Mutating a minibinder against an OmpA-like domain

The target was an OmpA-like domain-containing protein from unclassified Candidatus Rokubacteria.

Target sequence: MENVQFESGRAEIQAKCADKIAKLAAWMNENRQVAIALDGHVDDTKANDNDPTLGGRRVSAVRGALIAAGIAPGRISAGTFGAREPVCRDATDECLALNRRVEVLGARP

Starting minibinder: MTVEEEFEKLKKEYPDYKVTLMTEEELYKKYGKYIEYEDPNILLIFTEDNKLIIALRVKENGKDYFFVFED

Computed backbone of the complex, before any changes:
């Protein structure tokens, strides 16, 4: 499943990600036995992304969008790894942007 | 830096958040049923109306305190 990406320092779901979330919700509605886990991540090399609440707020935004699309809260677990699980360690903006994300993982009901 | 000094610093750094200071006992009494995620540093709490509350663990002299962030 694709990650949901975020602008530096922000937890709002970008318009370019709205289709991705709608497709996830539709898939979960077609597969009602499925539960997912959302894991929030930040890029702590940037001062405006080094907010200790940001990973949780990113997860909360994705979770809230799924609930608004009709997904039962019990089908969504939430967690945050902060900056502890980077996918890219280079100092370039493209690399660091990959770390600003919510990962979507399958979980058993 | 003491927990009280850090608390006052966080309130100044994050003026858009409502930040409160709780002991571990106070936090679990108020929010224990709603904890969704917990690790040594952070708790994610979703209330029954699906609002997010974030609690950051801090230790002082072997005791746990939490800085609790609300929208």
């Amino acid at each position: 499943m694709e990650n949901v990406q975020f602008e530096s320092g922000r937890a709002e779901i970008q318009a370019k990600c709205a289709d991705k979330i709608a497709k996830l919700a539709a898939w979960m509605n077609e597969n009602r036995q499925v539960a997912i886990a959302l894991d929030g991540h930040v890029d702590d090399t940037k001062a405006n992304d080094n907010d200790p609440t940001l990973g949780g707020r990113r997860v909360s935004a994705v979770r809230g969008a799924l609930i608004a699309a009709g997904i039962a809260p019990g089908r969504i677990s939430a967690g945050t790894f902060g900056a502890r699980e980077p996918v890219c360690r280079d100092a370039t903006d493209e690399c660091l942007a990959l770390n600003r994300r919510v990962e979507v993982l399958g979980a058993r009901p | 830096m003491t927990v009280e000094e850090e608390f006052e610093k966080l309130k100044k750094e994050y003026p858009d958040y409502k930040v409160t200071l709780m002991t571990e006992e106070e936090l679990y009494k108020k929010y224990g049923k709603y904890i969704e995620y917990e690790d040594p540093n952070i708790l994610l709490i979703f209330t029954e109306d699906n609002k997010l509350i974030i609690a950051l663990r801090v230790k002082e002299n072997g005791k746990d305190y939490f800085f609790v962030f609300e929208d």

Nothing was measured in the laboratory: all structures and effects on binding were computed.

The first design mutated the binder's Phe46→Tyr and was predicted to bind far more weakly than the start. From the binder's second strand, Phe46 had rested against target Ser60, Arg63 and Ala78. With tyrosine, no reliable bound arrangement emerged, perhaps because the added hydroxyl found neither room nor a hydrogen-bond partner. The starting sequence remained the current lead.

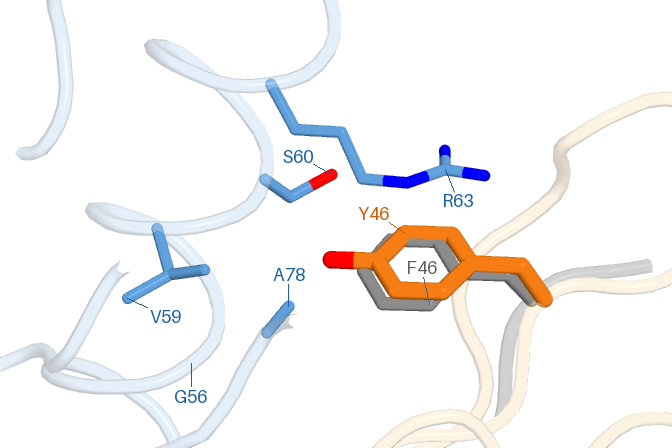
Phe46→Tyr, with the old side chain in gray, the new one in orange, and target residues including Ser60, Arg63 and Ala78 in blue. These views use one predicted model apiece and draw its polar contacts as dashes; the text follows the consensus of the predictions, so the two can differ.

Together, Tyr14→Lys and Ile54→Gln were expected to enhance affinity. In a binder loop, Tyr14 had leaned on target Asp51, which lysine only grazed. On the third strand, Gln54 kept isoleucine's contact with target Thr53, hydrogen-bonded to its backbone and reached Gly56. Binder Leu44 also gained target Ala78, while binder Ile42 lost Thr80. An amide satisfying a backbone group could explain the gain, but neither mutation was tried alone. Both entered the current lead.

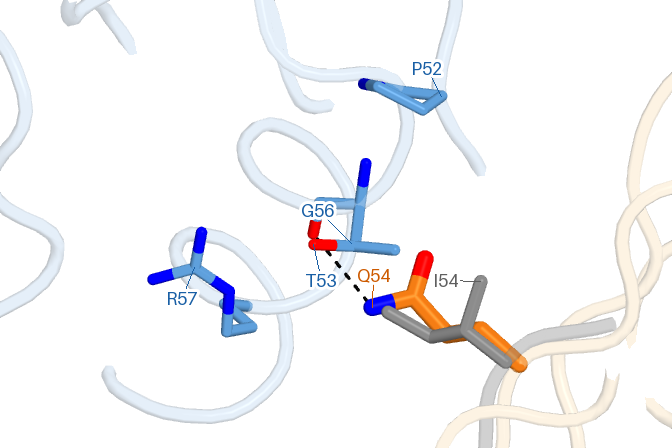
Ile54→Gln beside target Pro52, Thr53, Gly56 and Arg57.

With Tyr37→Arg in a loop, the binder was predicted to bind more tightly. Tyrosine had covered target Ala78, Gly79 and Thr80 and hydrogen-bonded to the Thr80 backbone. Arginine stayed on Ala78, formed a salt bridge with target Asp39, and hydrogen-bonded to Ser77 and the Leu38 backbone. Its charged, donor-rich tip apparently suited this polar patch. Elsewhere, binder Glu36 let go of Ala78, while binder Lys14 and Asn41 picked up target Asn50 and Arg84, respectively. Arg37 was carried forward.

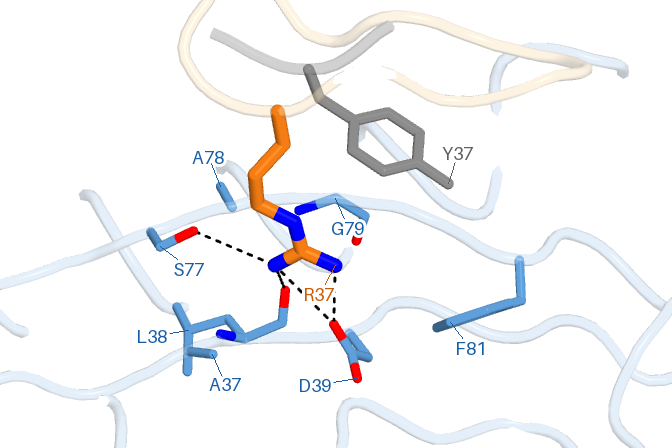
Tyr37→Arg among target residues including Leu38, Asp39, Ser77 and Ala78.

Leu52→His, on the binder's third strand, was expected to reduce affinity sharply. Leucine had lain against Arg57 and Ser60 of a target helix. Histidine retained only Ser60, and the hydrogen bond from binder Asn50 to target Arg63 disappeared. A flat, polar ring probably fitted the helix surface less well than a branched hydrocarbon. The current lead kept Leu52.

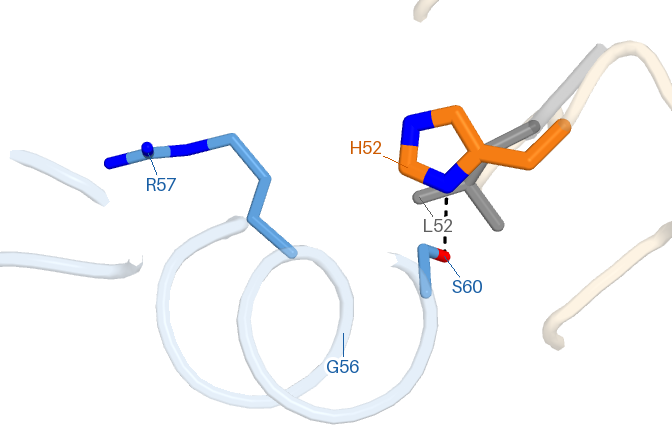
Leu52→His facing target Gly56, Arg57 and Ser60.

Predicted affinity was essentially unchanged by Glu13→Lys. At this position in the binder's first helix, neither side chain made lasting contact with the target, which may be why a charge reversal mattered so little. Neighboring Lys14 lost its hydrogen bond to the backbone of target Asn50 at no evident cost. The mutation was not adopted.

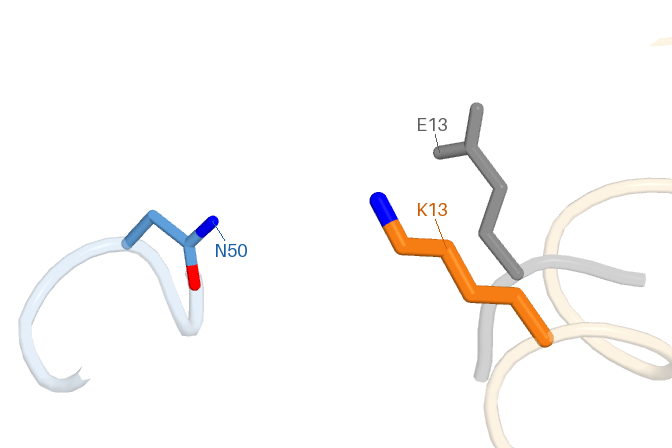
Glu13→Lys shown with target Asn50.

A design carrying Leu56→Met was predicted to bind about as tightly as the current lead. Both side chains merely brushed target Pro52 from the third strand, so the more flexible methionine seemed to find no extra surface to cover. Binder Arg37 also lost its hydrogen bond to the target's Leu38 backbone. Leucine stayed.

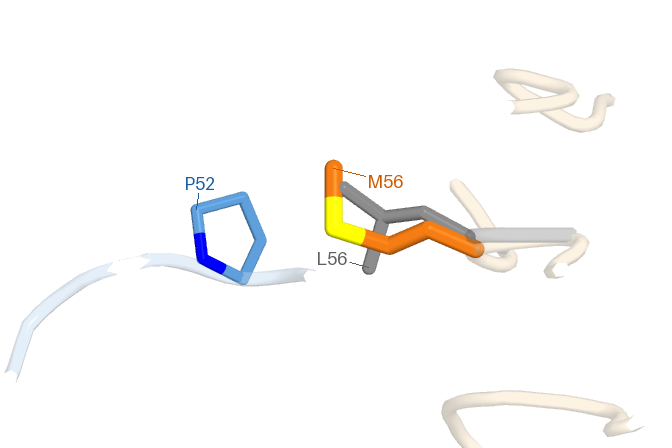
Leu56→Met next to target Pro52.

Mutating the binder's own Asp39→Trp was expected to reduce affinity. This loop aspartate had formed a salt bridge with target Arg84. Tryptophan instead spread over target Gly79, Thr80 and Phe81, while binder Arg37 lost its hold on Ala78 and the Leu38 backbone. The added packing apparently did not repay a lost charge pair and a disturbed neighbor, and the mutation was dropped.

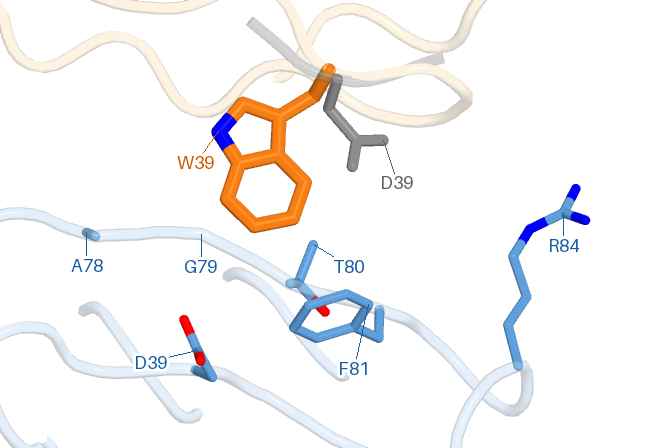
Binder Asp39→Trp with target residues including Gly79, Thr80, Phe81 and Arg84.

Phe46→Leu gave a design predicted to bind much more weakly. Where the ring had spanned target Ser60, Arg63 and Ala78, leucine reached only Arg63. Binder Lys14 also parted from target Asn50, and Arg37 lost its hydrogen bond to target Ser77, although binder Tyr17 gained contact with Asp51. Alongside the tyrosine result, this suggested a site that needed the reach of an aromatic ring without a polar tip. Phe46 was retained.

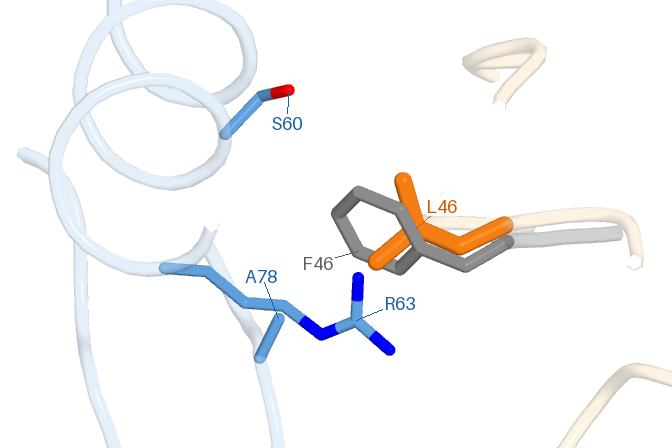
Phe46→Leu against target Ser60, Arg63 and Ala78.

The loop mutation Asn41→Ser was expected to reduce affinity. Asparagine had nestled against target Arg84, whereas the shorter serine scarcely reached it. No other contact changed, so the loss of reach was the likeliest cause: a polar side chain can contribute packing too. The current lead stood.

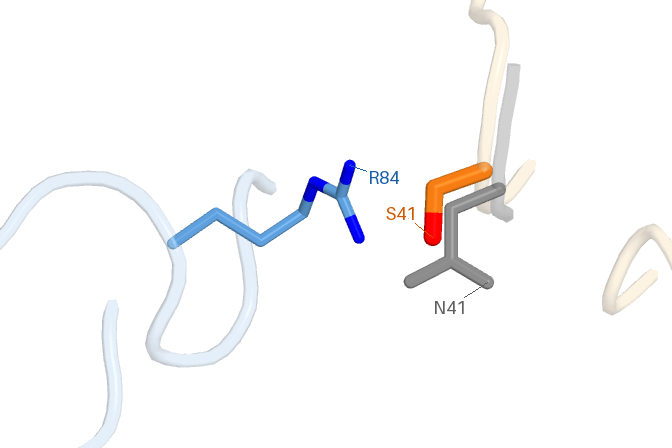
Asn41→Ser near target Arg84.

The next design combined Leu44→Ala with Gln54→Phe and was predicted to bind far more weakly. From the second strand, Leu44 had contacted target Gly56, Val59, Ala78, Gly79 and Thr80, while Gln54 had hydrogen-bonded to the Thr53 backbone. The mutant could not be placed on the target with any certainty. Alanine may have left a cavity, and phenylalanine's side chain could not supply that hydrogen bond, but their effects could not be separated. Neither was kept.

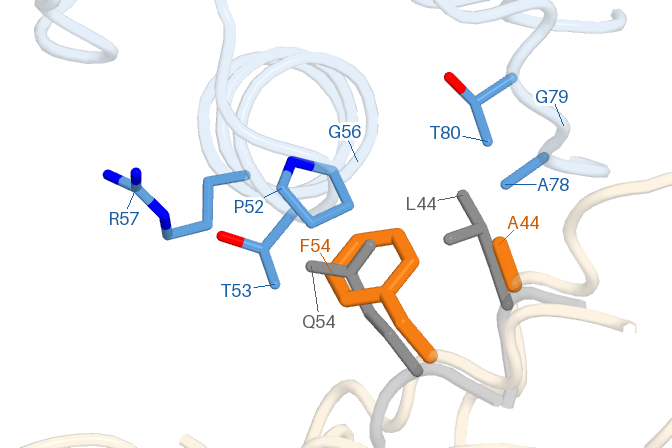
Leu44→Ala and Gln54→Phe with target residues including Thr53, Gly56, Ala78 and Thr80.

On the binder's fourth strand, Phe69→Leu was expected to enhance affinity. Phenylalanine had pressed on target Pro52 and Thr53, yet leucine only skimmed Thr53, so local contacts did not explain the gain. Elsewhere, binder Lys14 left target Asn50 for a salt bridge with Asp51, though this put it near the similarly charged Arg57. Binder Tyr17 switched a hydrogen bond from Asp51 to Arg57. The smaller side chain may have let that loop settle differently. This design became the current lead.

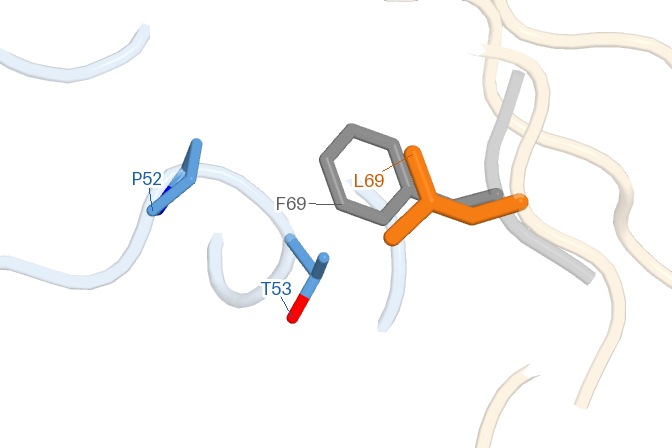
Phe69→Leu beside target Pro52 and Thr53.

Lys14→Arg left the expected affinity about where it was. Arginine reproduced both the salt bridge with target Asp51 and the closeness to positively charged Arg57, suggesting that either basic side chain could serve in this loop. New contacts from binder Tyr17 to target Thr53 and from binder Ile42 to target Pro52 brought no clear benefit. Lys14 remained.

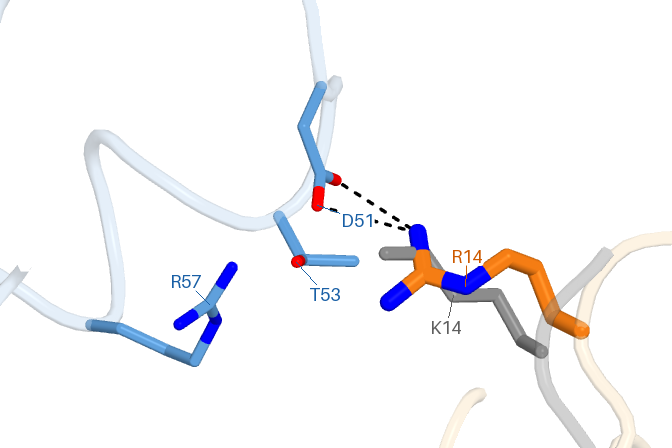
Lys14→Arg with target Asp51, Thr53 and Arg57.

When Pro40→Glu was paired with Leu69→Met, the binder was predicted to bind more weakly. Like proline, the loop glutamate hardly met target Arg84, and the neighboring salt bridge from binder Asp39 to Arg84 was lost. Methionine made fuller contact with target Thr53, amid smaller gains and losses elsewhere. Removing a rigid proline might have loosened the loop, although methionine could also have contributed. Both mutations were discarded.

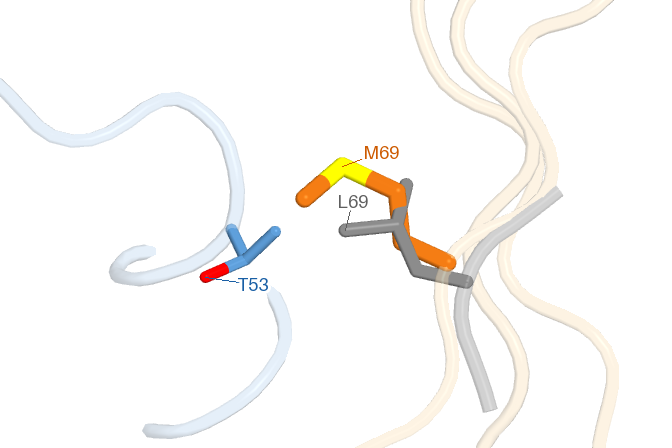
Leu69→Met alongside target Thr53.

Arg37→Leu was expected to reduce affinity greatly. In the current lead, arginine paired with target Asp39, hydrogen-bonded to the Leu38 backbone and lay along Ser77, Ala78 and Gly79. Leucine made no persistent contact at all, presumably because it was shorter and had neither a charge nor side-chain donors. Arginine was retained.

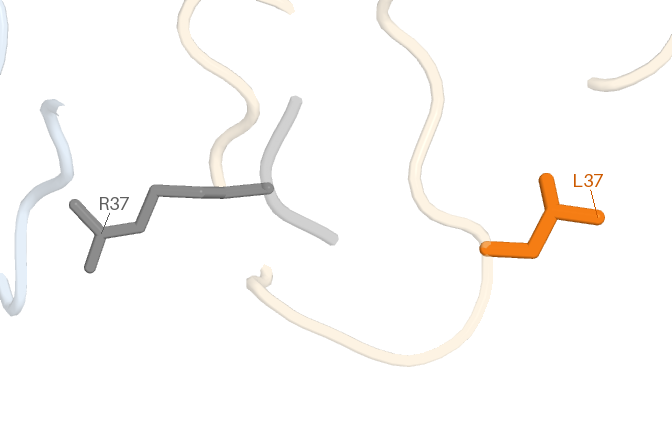
Arg37→Leu, with the old binder laid onto the new pose and no target residue near enough to be drawn.

The design with Leu44→His was predicted to bind far more weakly. Leucine had bridged target Gly56 and Val59 on the helix and Ala78 through Thr80 on the strand, whereas histidine yielded no dependable complex. These small, mostly nonpolar residues probably offered little compensation for burying a polar ring. The current lead was unchanged.

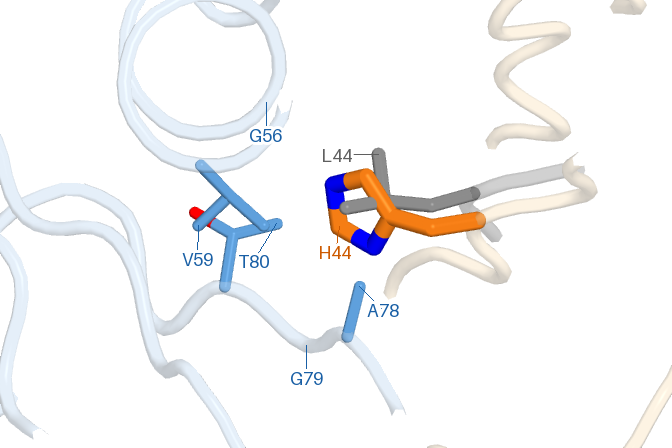
Leu44→His amid target Gly56, Val59, Ala78, Gly79 and Thr80.

Arg37→Gln was expected to reduce affinity by a wide margin. Glutamine touched target Ala78 and hydrogen-bonded to its backbone, but the links to target Asp39 and Leu38 were gone. Tyrosine, leucine and glutamine had all fared worse than arginine here, which suggested that reaching Asp39 with a positive charge mattered more than polarity or bulk alone. The mutation was set aside.

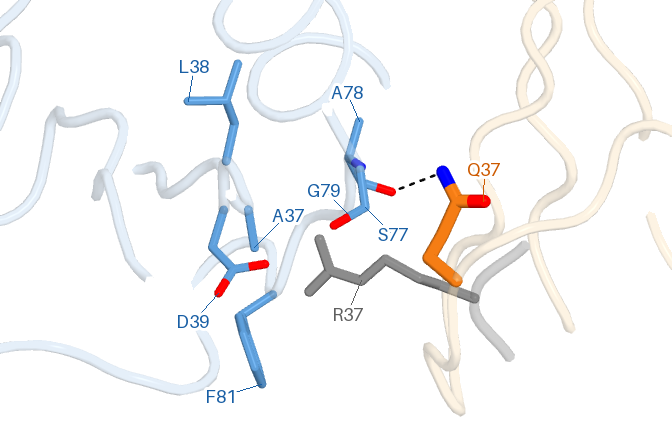
Arg37→Gln with target residues including Leu38, Asp39, Ser77 and Ala78.

The best design overall carried Tyr14→Lys, Tyr37→Arg, Ile54→Gln and Phe69→Leu. It was predicted to bind far more tightly than the start, and its interface was modelled with confidence.

Its sequence: MTVEEEFEKLKKEKPDYKVTLMTEEELYKKYGKYIEREDPNILLIFTEDNKLIQALRVKENGKDYFFVLED

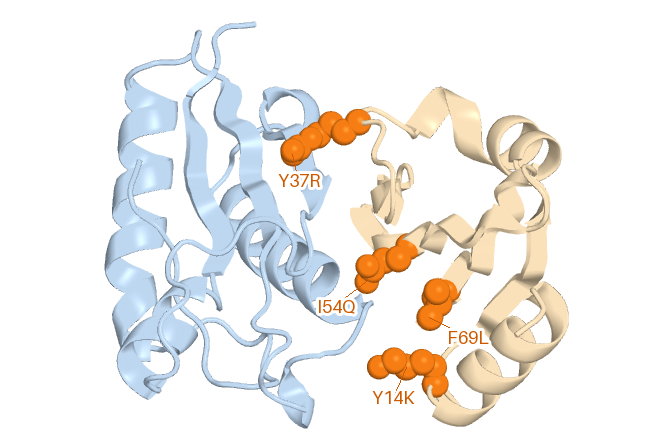
The whole final complex, with the target in pale blue, the binder in pale orange and the side chains that differ from the start as orange spheres.

Against this target, the predictions favored a nonpolar center of binder Leu44, Phe46 and Leu52, covering the target helix from Gly56 to Arg63 and the strand from Ala78 to Thr80. Both shape and chemistry appeared to count, since every design that altered these positions was predicted to bind far more weakly.

Around that center, they favored polar side chains able to reach a specific partner. Foremost was Arg37, paired with target Asp39, while binder Asp39 and Asn41 engaged target Arg84. Gln54 at the target's Thr53 backbone and Lys14 near Asp51 were favored as a pair, with arginine serving about equally at position 14. At position 69, leucine was preferred to phenylalanine despite touching the target less, and the mutations at positions 13 and 56 made little difference.

The predictions argued against histidine in the nonpolar center, against adding a hydroxyl to Phe46 or removing its ring, and against an uncharged residue at position 37. They also disfavored shortening Asn41 and trading the salt bridge with target Arg84 for aromatic bulk.